# Shaping an antibody against a homing endonuclease domain

The antibody Fv studied here covered a strand, an adjacent helix and the surrounding loops of a homing endonuclease LAGLIDADG domain-containing protein from Mycobacteriaceae. This surface mixed charged side chains, nonpolar patches and exposed backbone. Every structure and every verdict on binding came from computation, not measurement.

Target sequence: MDRATEDFVRGLIHSDGCRVVANDRGIKSIRYHFTNHSDDILNLFTAALDHLGIPWTRSTKYVVSIYRKAATTRLDEFIGPKV

Starting antibody: VH: EVQLVQSGAEVKKPGSSVKVSCKASGGNFRLYIISWVRQAPGQGLEWMGGILPGFGITNYAQKFQGRVTITADESTSTAYMELSSLRSEDTAVYYCARVDGFDYTFDSWGQGTLVTVSS VL: NFMLTQPHSVSESPGKTVTISCTRSSGSIDLYWAYWYQQRPGSAPTTVIYRDNERASGVPDRFSGSIDSSSNSASLTISGLKTEDEADYYCQSNDSEPFSAVFGGGTKLTVL

The predicted pose of the binder on its target:
Amino acid sequence: MDRATEDFVRGLIHSDGCRVVANDRGIKSIRYHFTNHSDDILNLFTAALDHLGIPWTRSTKYVVSIYRKAATTRLDEFIGPKV
Amino acid sequence: EVQLVQSGAEVKKPGSSVKVSCKASGGNFRLYIISWVRQAPGQGLEWMGGILPGFGITNYAQKFQGRVTITADESTSTAYMELSSLRSEDTAVYYCARVDGFDYTFDSWGQGTLVTVSS
Amino acid sequence: NFMLTQPHSVSESPGKTVTISCTRSSGSIDLYWAYWYQQRPGSAPTTVIYRDNERASGVPDRFSGSIDSSSNSASLTISGLKTEDEADYYCQSNDSEPFSAVFGGGTKLTVL
Repeated sequence: MDRATEDFVRGLIHSDGCRVVANDRGIKSIRYHFTNHSDDILNLFTAALDHLGIPWTRSTKYVVSIYRKAATTRLDEFIGPKV
Repeated sequence: EVQLVQSGAEVKKPGSSVKVSCKASGGNFRLYIISWVRQAPGQGLEWMGGILPGFGITNYAQKFQGRVTITADESTSTAYMELSSLRSEDTAVYYCARVDGFDYTFDSWGQGTLVTVSS
Repeated sequence: NFMLTQPHSVSESPGKTVTISCTRSSGSIDLYWAYWYQQRPGSAPTTVIYRDNERASGVPDRFSGSIDSSSNSASLTISGLKTEDEADYYCQSNDSEPFSAVFGGGTKLTVL
């Protein structure tokens, strides 16, 4: 079950997400952002993250973000390069 | 329905600290944000910070960074706000509120805790 | 990172309509929800409007929220004013920081 959920999250991030390196006051961190104008799709994305135990936040009406180091490390285990 | 019950009023001296509790009943404590908002006498509402208890994620308003600590105890469904180095301008009613993690709606407010800082 | 500006007070007669404005100083109001709270003296705030224009449970339909993108503002409109509507009203919105909330300065509504 977790593999199918991981595949779903990876597909969404590859379609409408990004992984960035942020510089927060001199400290580098990894962030993932998922952008969609459909609340239904955002709900599916966040429900999948909840199933995987990955914490997320709502940065705008259209963006779900993942900031916590443990969370981004977990995503890095299965997201991989888009190309 | 969720109810948020706060600890009682406190009188504090300048330079001391205060710790206010906020016990949630009903709902799933670990899944909702608990935010702290204060209101000085005759003034408006001012957000201090919040916590997502299930993951221990916190964030604080820049004004209070370094003076405020927000914690949560999942076993008692209780959040805490501690404000240190108190000054007279910290005299206020302190509210906790439950906030939806998906849309940030404040859907329940505690009754408020008056903290008076006087010499 | 931003401010929400409200008029300090508004007044209107029973049965009439009042609109309370809330202007966002930076960042597009279209990217973040606006919220409205009612507070009577001695009481905790209660939520009136969330997600720009949705009424909280138990709030009469004479309360409505709206967004004006061109002025970067939100508005609370109360029609059919009743004396019980006399209270302080706060708007609130967010930025991209986790859990952040910024409140407007509040508006005292007087029903005369």

Numbering is sequential along each chain. Antibody residues carry VH or VL, and unprefixed residues belong to the target. Each variant was built from and compared with the parent, meaning the best design up to that point.

## 1. VH Y104Q + VL W33Q

VH Y104 lay against R58 and hydrogen-bonded to its backbone, while VL W33 touched R58 and K61. Due to these substitutions, the predicted interaction was severely undermined. The variant could not be placed reliably, but two glutamines probably offered the long basic side chains less surface than the rings had.

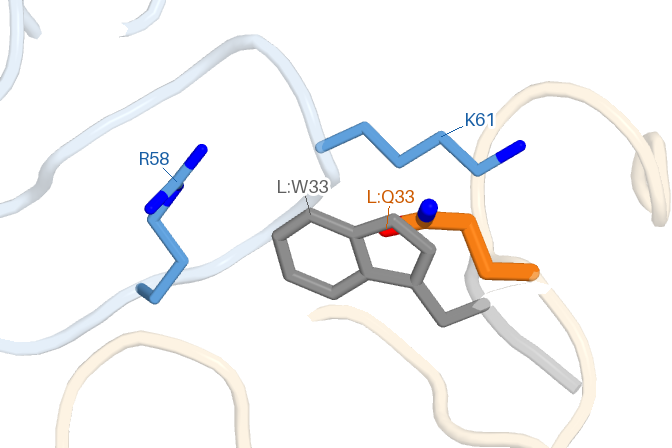
VL W33Q near R58 and K61, laid onto the parent's pose, with the old side chain gray, the new one orange and target residues blue. The close-ups each come from a single predicted structure, whose polar contacts are dashed; only those that persist from model to model count as bonds in the text.

## 2. VL Y32A + VL D52Y

VL Y32 rested on T60, and VL D52 formed a salt bridge with K61. For this variant, predicted affinity declined sharply. Its pose was uncertain; lost packing, lost charge pairing or both could have been responsible.

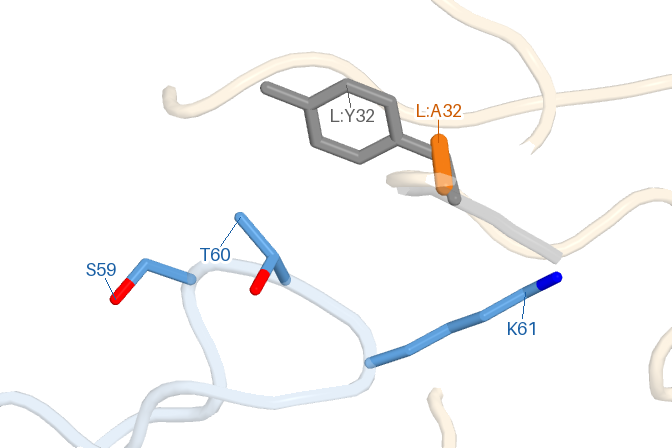
VL Y32A near S59, T60 and K61, laid onto the parent's pose.

## 3. VH F102W + VL W33Y

VH F102, in CDR-H3, nestled among L42, N43, W56 and R58, while VL W33 met R58 and K61. In the prediction, the pair seemed to diminish affinity greatly. No dependable structure emerged. Both positions stayed aromatic, so ring size or shape may have mattered.

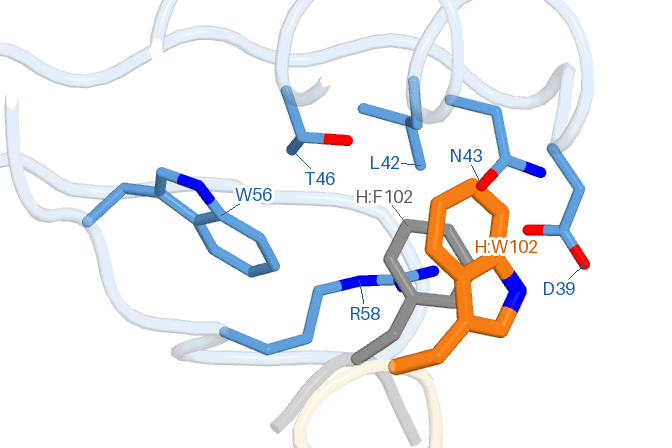
VH F102W near L42, N43, W56 and R58, laid onto the parent's pose.

## 4. VH G56W + VL W33Y

VH G56 only grazed R68, whereas VL W33 leaned on R58 and K61. Versus the parent, this variant was predicted to be much the weaker binder. Its contacts were unresolved. The recurrence of VL W33Y cast suspicion on that substitution, although it was never tested alone.

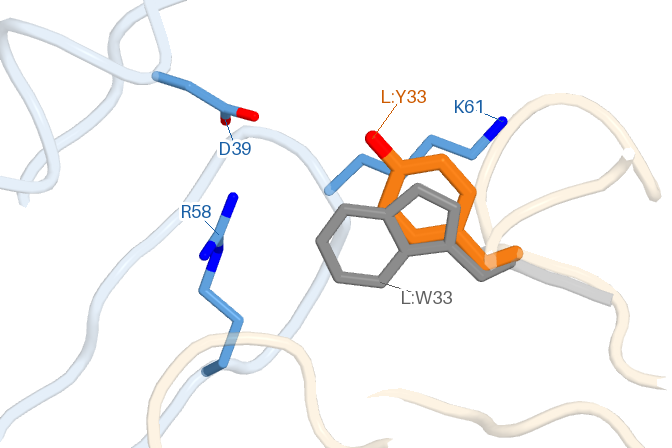
VL W33Y near D39, R58 and K61, laid onto the parent's pose.

## 5. VH F55Y + VH G56S

In CDR-H2, VH F55 covered P55 and hydrogen-bonded through its backbone to R68, which VH G56 brushed. Due to the pair, the modelled interaction was undermined. Without a trustworthy pose, the contacts could not explain why.

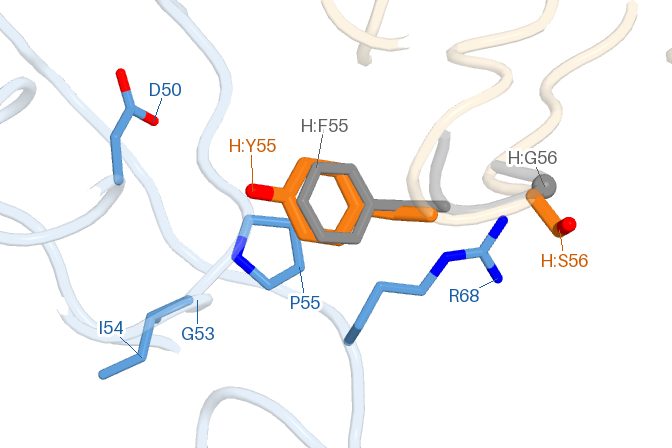
VH F55Y + VH G56S near G53, P55 and R68.

## 6. VH G101R

VH G101 made only glancing contact with W56 and R58. For the VH G101R variant, predicted affinity improved greatly, and it became the parent. The arginine lay against W56 and formed a salt bridge with D50 on the helix, apparently using surface that glycine could not reach.

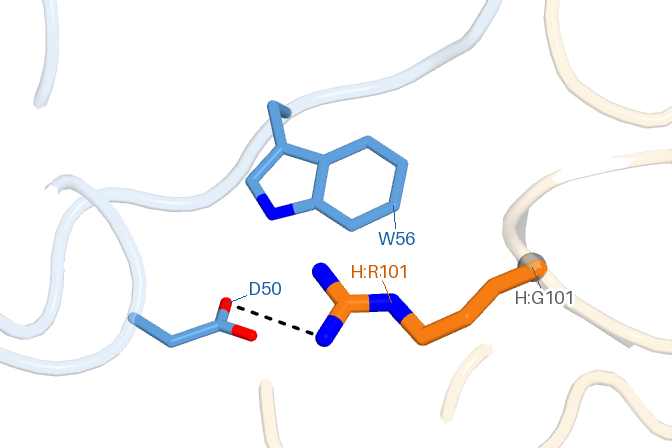
VH G101R near D50 and W56.

## 7. VH Y104F + VL S96N

VH Y104 hydrogen-bonded to the R58 backbone, and VL S96 touched S59. Together the substitutions seemed to diminish computed affinity. Both new residues kept those neighbours, but the hydrogen bond vanished and VL L31 lost contact with T60. The missing hydroxyl was a plausible cause, though not an isolated one.

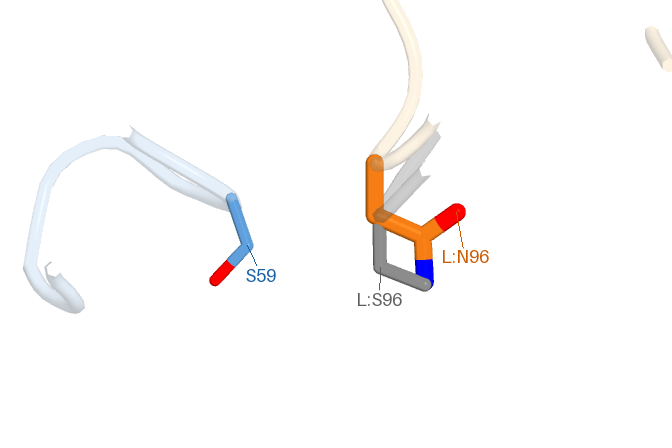
VL S96N beside S59.

## 8. VH R101Y + VH F102Y

VH R101 engaged D50 and W56, while VH F102 sat between helix and strand. Versus the parent, this variant was predicted to be the stronger binder, and it was carried forward. VH Y101 lay against W56 and hydrogen-bonded to its backbone. VH Y102 kept the phenylalanine's contacts, reached T46, and hydrogen-bonded to the D39 side chain and the backbone of D39 and N43. These gains probably outweighed the lost salt bridge.

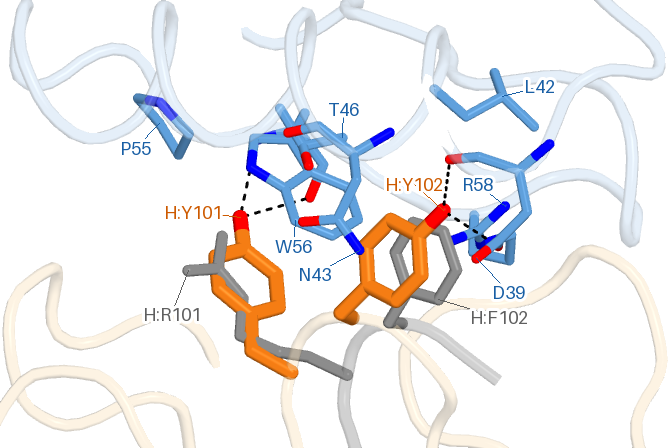
VH R101Y + VH F102Y near D39, N43, T46, W56 and R58.

## 9. VH Y101R

VH Y101 held W56 through packing and a backbone hydrogen bond. Due to VH Y101R, the predicted interaction was weakened. The D50 salt bridge returned, as did a bond from VH Y104 to R58, but VH Y102 lost contacts with D39 and VH F55 left G53. Tyrosine thus appeared to be the better neighbour for VH Y102.

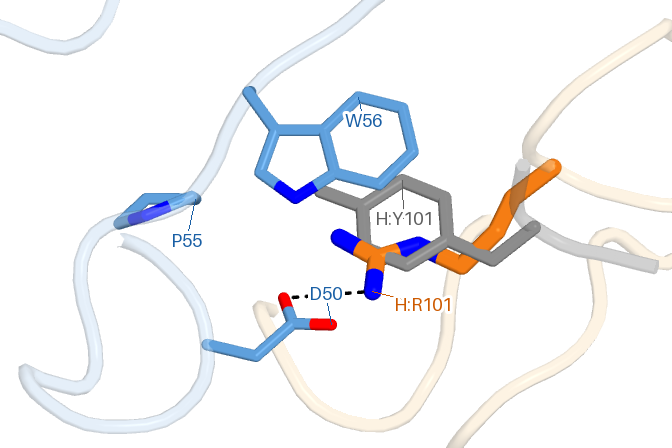
VH Y101R near D50, P55 and W56.

## 10. VH Y104Q + VL L31Q

VH Y104 now only skimmed T57 and R58. VL L31 touched T60 and Y62 and paired its backbone with that of K61. For this variant, computed affinity fell steeply. No reliable pose was found, though losing leucine's nonpolar packing may have contributed.

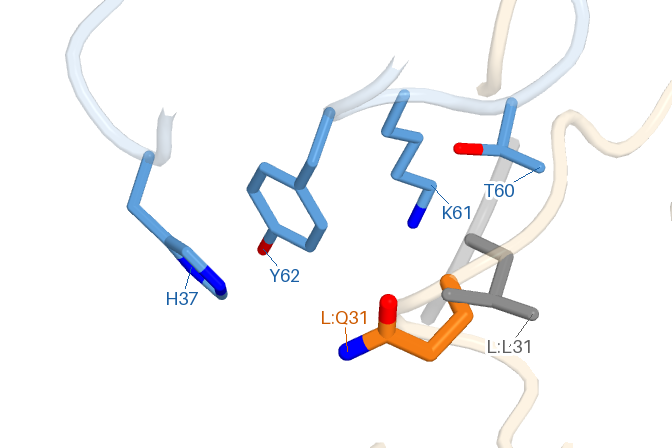
VL L31Q near T60, K61 and Y62.

## 11. VH Y102H

VH Y102 bridged from D39 and N43 on the helix to W56 and R58. VH Y102H seemed to diminish predicted affinity severely. Histidine retained W56 and R58 but none of the helix contacts, and the antibody shifted. The smaller ring was probably too short to span the gap.

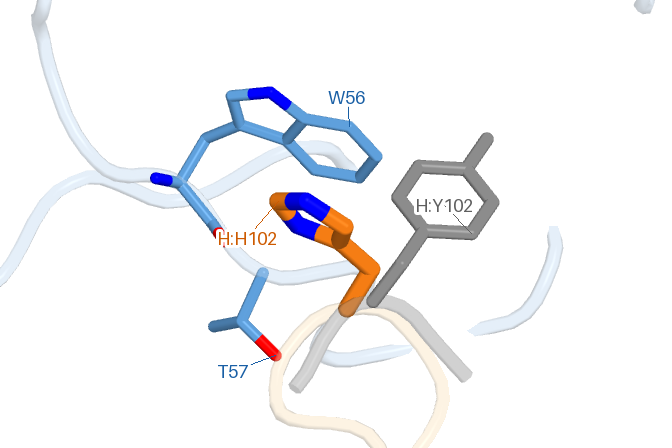
VH Y102H near W56 and T57, with the parent laid onto the new pose.

## 12. VH Y104R + VL I29F

VH Y104 scarcely reached T57 and R58, and VL I29 was just as marginal at K61. Versus the parent, this variant was expected to bind more strongly, and it became the new parent. VH R104 lay along R58 and hydrogen-bonded to its backbone. The VL F29 backbone bonded to K61 as that of VL D30 let go, and VL S96 gained hydrogen bonds with S59 and Y67. Either substitution may have improved the seating along the strand.

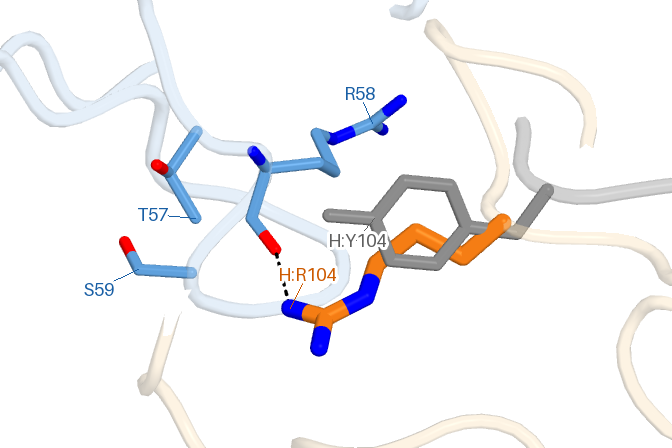
VH Y104R near T57, R58 and S59.

## 13. VH I57R

VH I57 sat against P55 and R68. Due to VH I57R, the modelled interaction was badly undermined. Arginine hydrogen-bonded to T57 and the W56 backbone but gave up the original packing. That loss, perhaps with repulsion from R68, probably cost more than the new bonds returned.

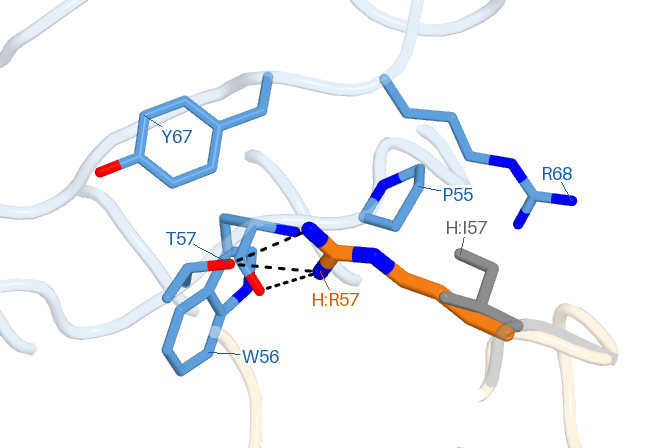
VH I57R near P55, W56, T57 and R68.

## 14. VH Y102H + VL P98H

VH Y102 linked helix and strand, while VL P98 touched T57 and Y67. For this variant, predicted affinity declined. VL H98 kept both neighbours, whereas VH H102 again lost the helix, the likelier cause given its effect alone.

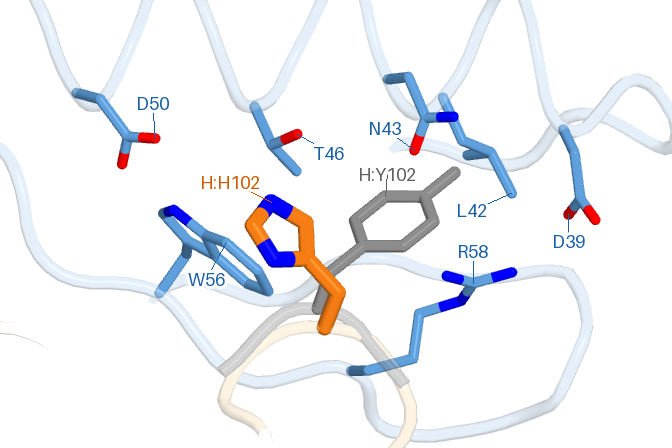
VH Y102H near D39, N43, W56 and R58.

## 15. VH Y101H + VL D52L

VH Y101 engaged W56, and VL D52 paired with K61. These substitutions seemed to diminish modelled affinity greatly. The pose was uncertain, but leucine cannot form a salt bridge, which may explain part of the drop.

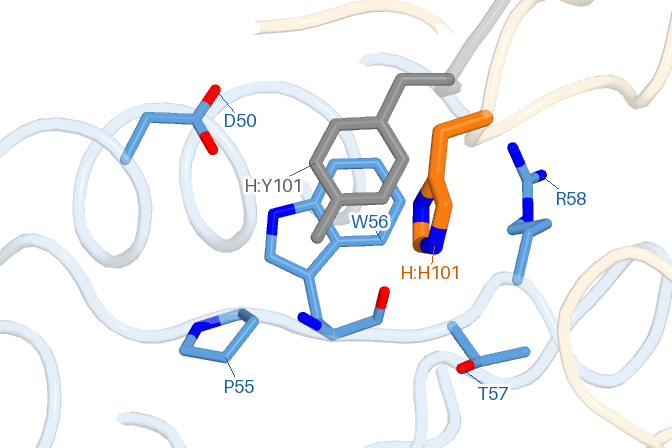
VH Y101H near P55, W56 and T57, laid onto the parent's pose.

## 16. VH Y102R + VL S96T

VH Y102 hydrogen-bonded to D39, N43 and R58, and VL S96 to S59 and Y67. Versus the parent, this variant was predicted to be far weaker. VH R102 traded the tyrosine's helix contacts for a salt bridge with D50, and VL T96 hardly reached the target. The antibody shifted and CDR-H2 lost P55, suggesting that one charge pair could not replace the tyrosine's fit.

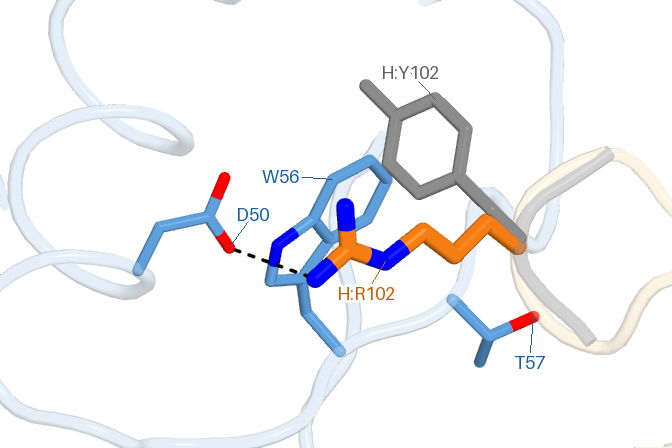
VH Y102R near D50, W56 and T57, with the parent laid onto the new pose.

## 17. VL S96T

VL S96 hydrogen-bonded to the S59 backbone and, through its own backbone, to Y67. With VL S96T, the predicted interaction was essentially undisturbed, and the parent was retained. Threonine still touched S59 and bonded to Y67, so the lost S59 hydrogen bond seemed dispensable. This pointed to VH Y102R as the main liability in the previous variant.

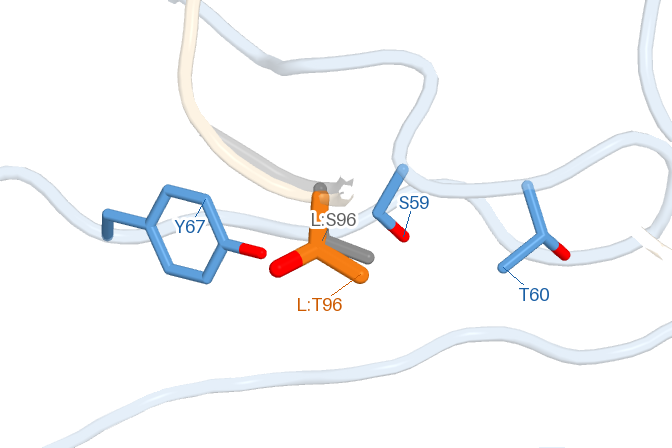
VL S96T near S59, T60 and Y67.

## The best design

The best design was variant 12, carrying VH G101Y + VH F102Y + VH Y104R + VL I29F relative to the start. Its interface was modelled with confidence, and its predicted binding was far better than the starting antibody's.

Final sequence: VH: EVQLVQSGAEVKKPGSSVKVSCKASGGNFRLYIISWVRQAPGQGLEWMGGILPGFGITNYAQKFQGRVTITADESTSTAYMELSSLRSEDTAVYYCARVDYYDRTFDSWGQGTLVTVSS VL: NFMLTQPHSVSESPGKTVTISCTRSSGSFDLYWAYWYQQRPGSAPTTVIYRDNERASGVPDRFSGSIDSSSNSASLTISGLKTEDEADYYCQSNDSEPFSAVFGGGTKLTVL

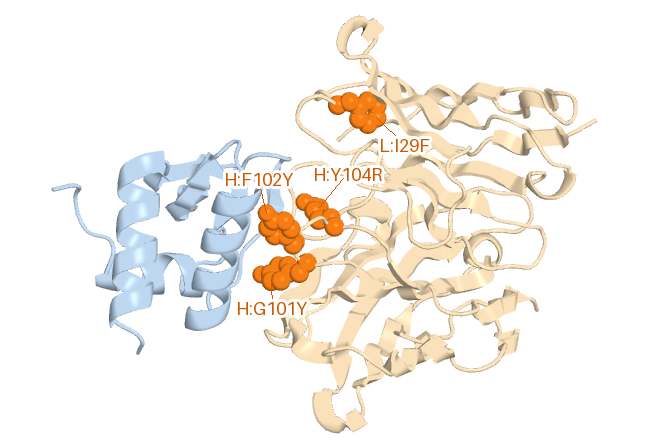
The whole final complex, with the target pale blue, the antibody pale orange and side chains that differ from the start as orange spheres.

## What this target wants from a binder

The predictions favored a CDR-H3 that joined the target's helix to the exposed backbone of W56 and R58. Tyrosine at VH 102 supplied both a ring for packing and a hydroxyl that reached D39 and N43. Beside it, VH 101 favored a large side chain against W56: arginine beat glycine, and tyrosine beat arginine when VH Y102 was present. VH R104 along R58 and VL F29 near K61 were favored as a pair.

Around that core, the models favored nonpolar VH I57 against P55 and R68. They also supported keeping VL L31, VL Y32 and VL W33 for packing from R58 to Y62, and acidic VL D52 opposite K61, although those positions were only changed in pairs. VL 96 accepted serine or threonine.

The predictions argued against histidine or arginine at VH 102, arginine at VH 57, and stripping rings or negative charge from around K61. A new salt bridge or hydrogen bond did not appear to pay when it displaced well-fitted packing.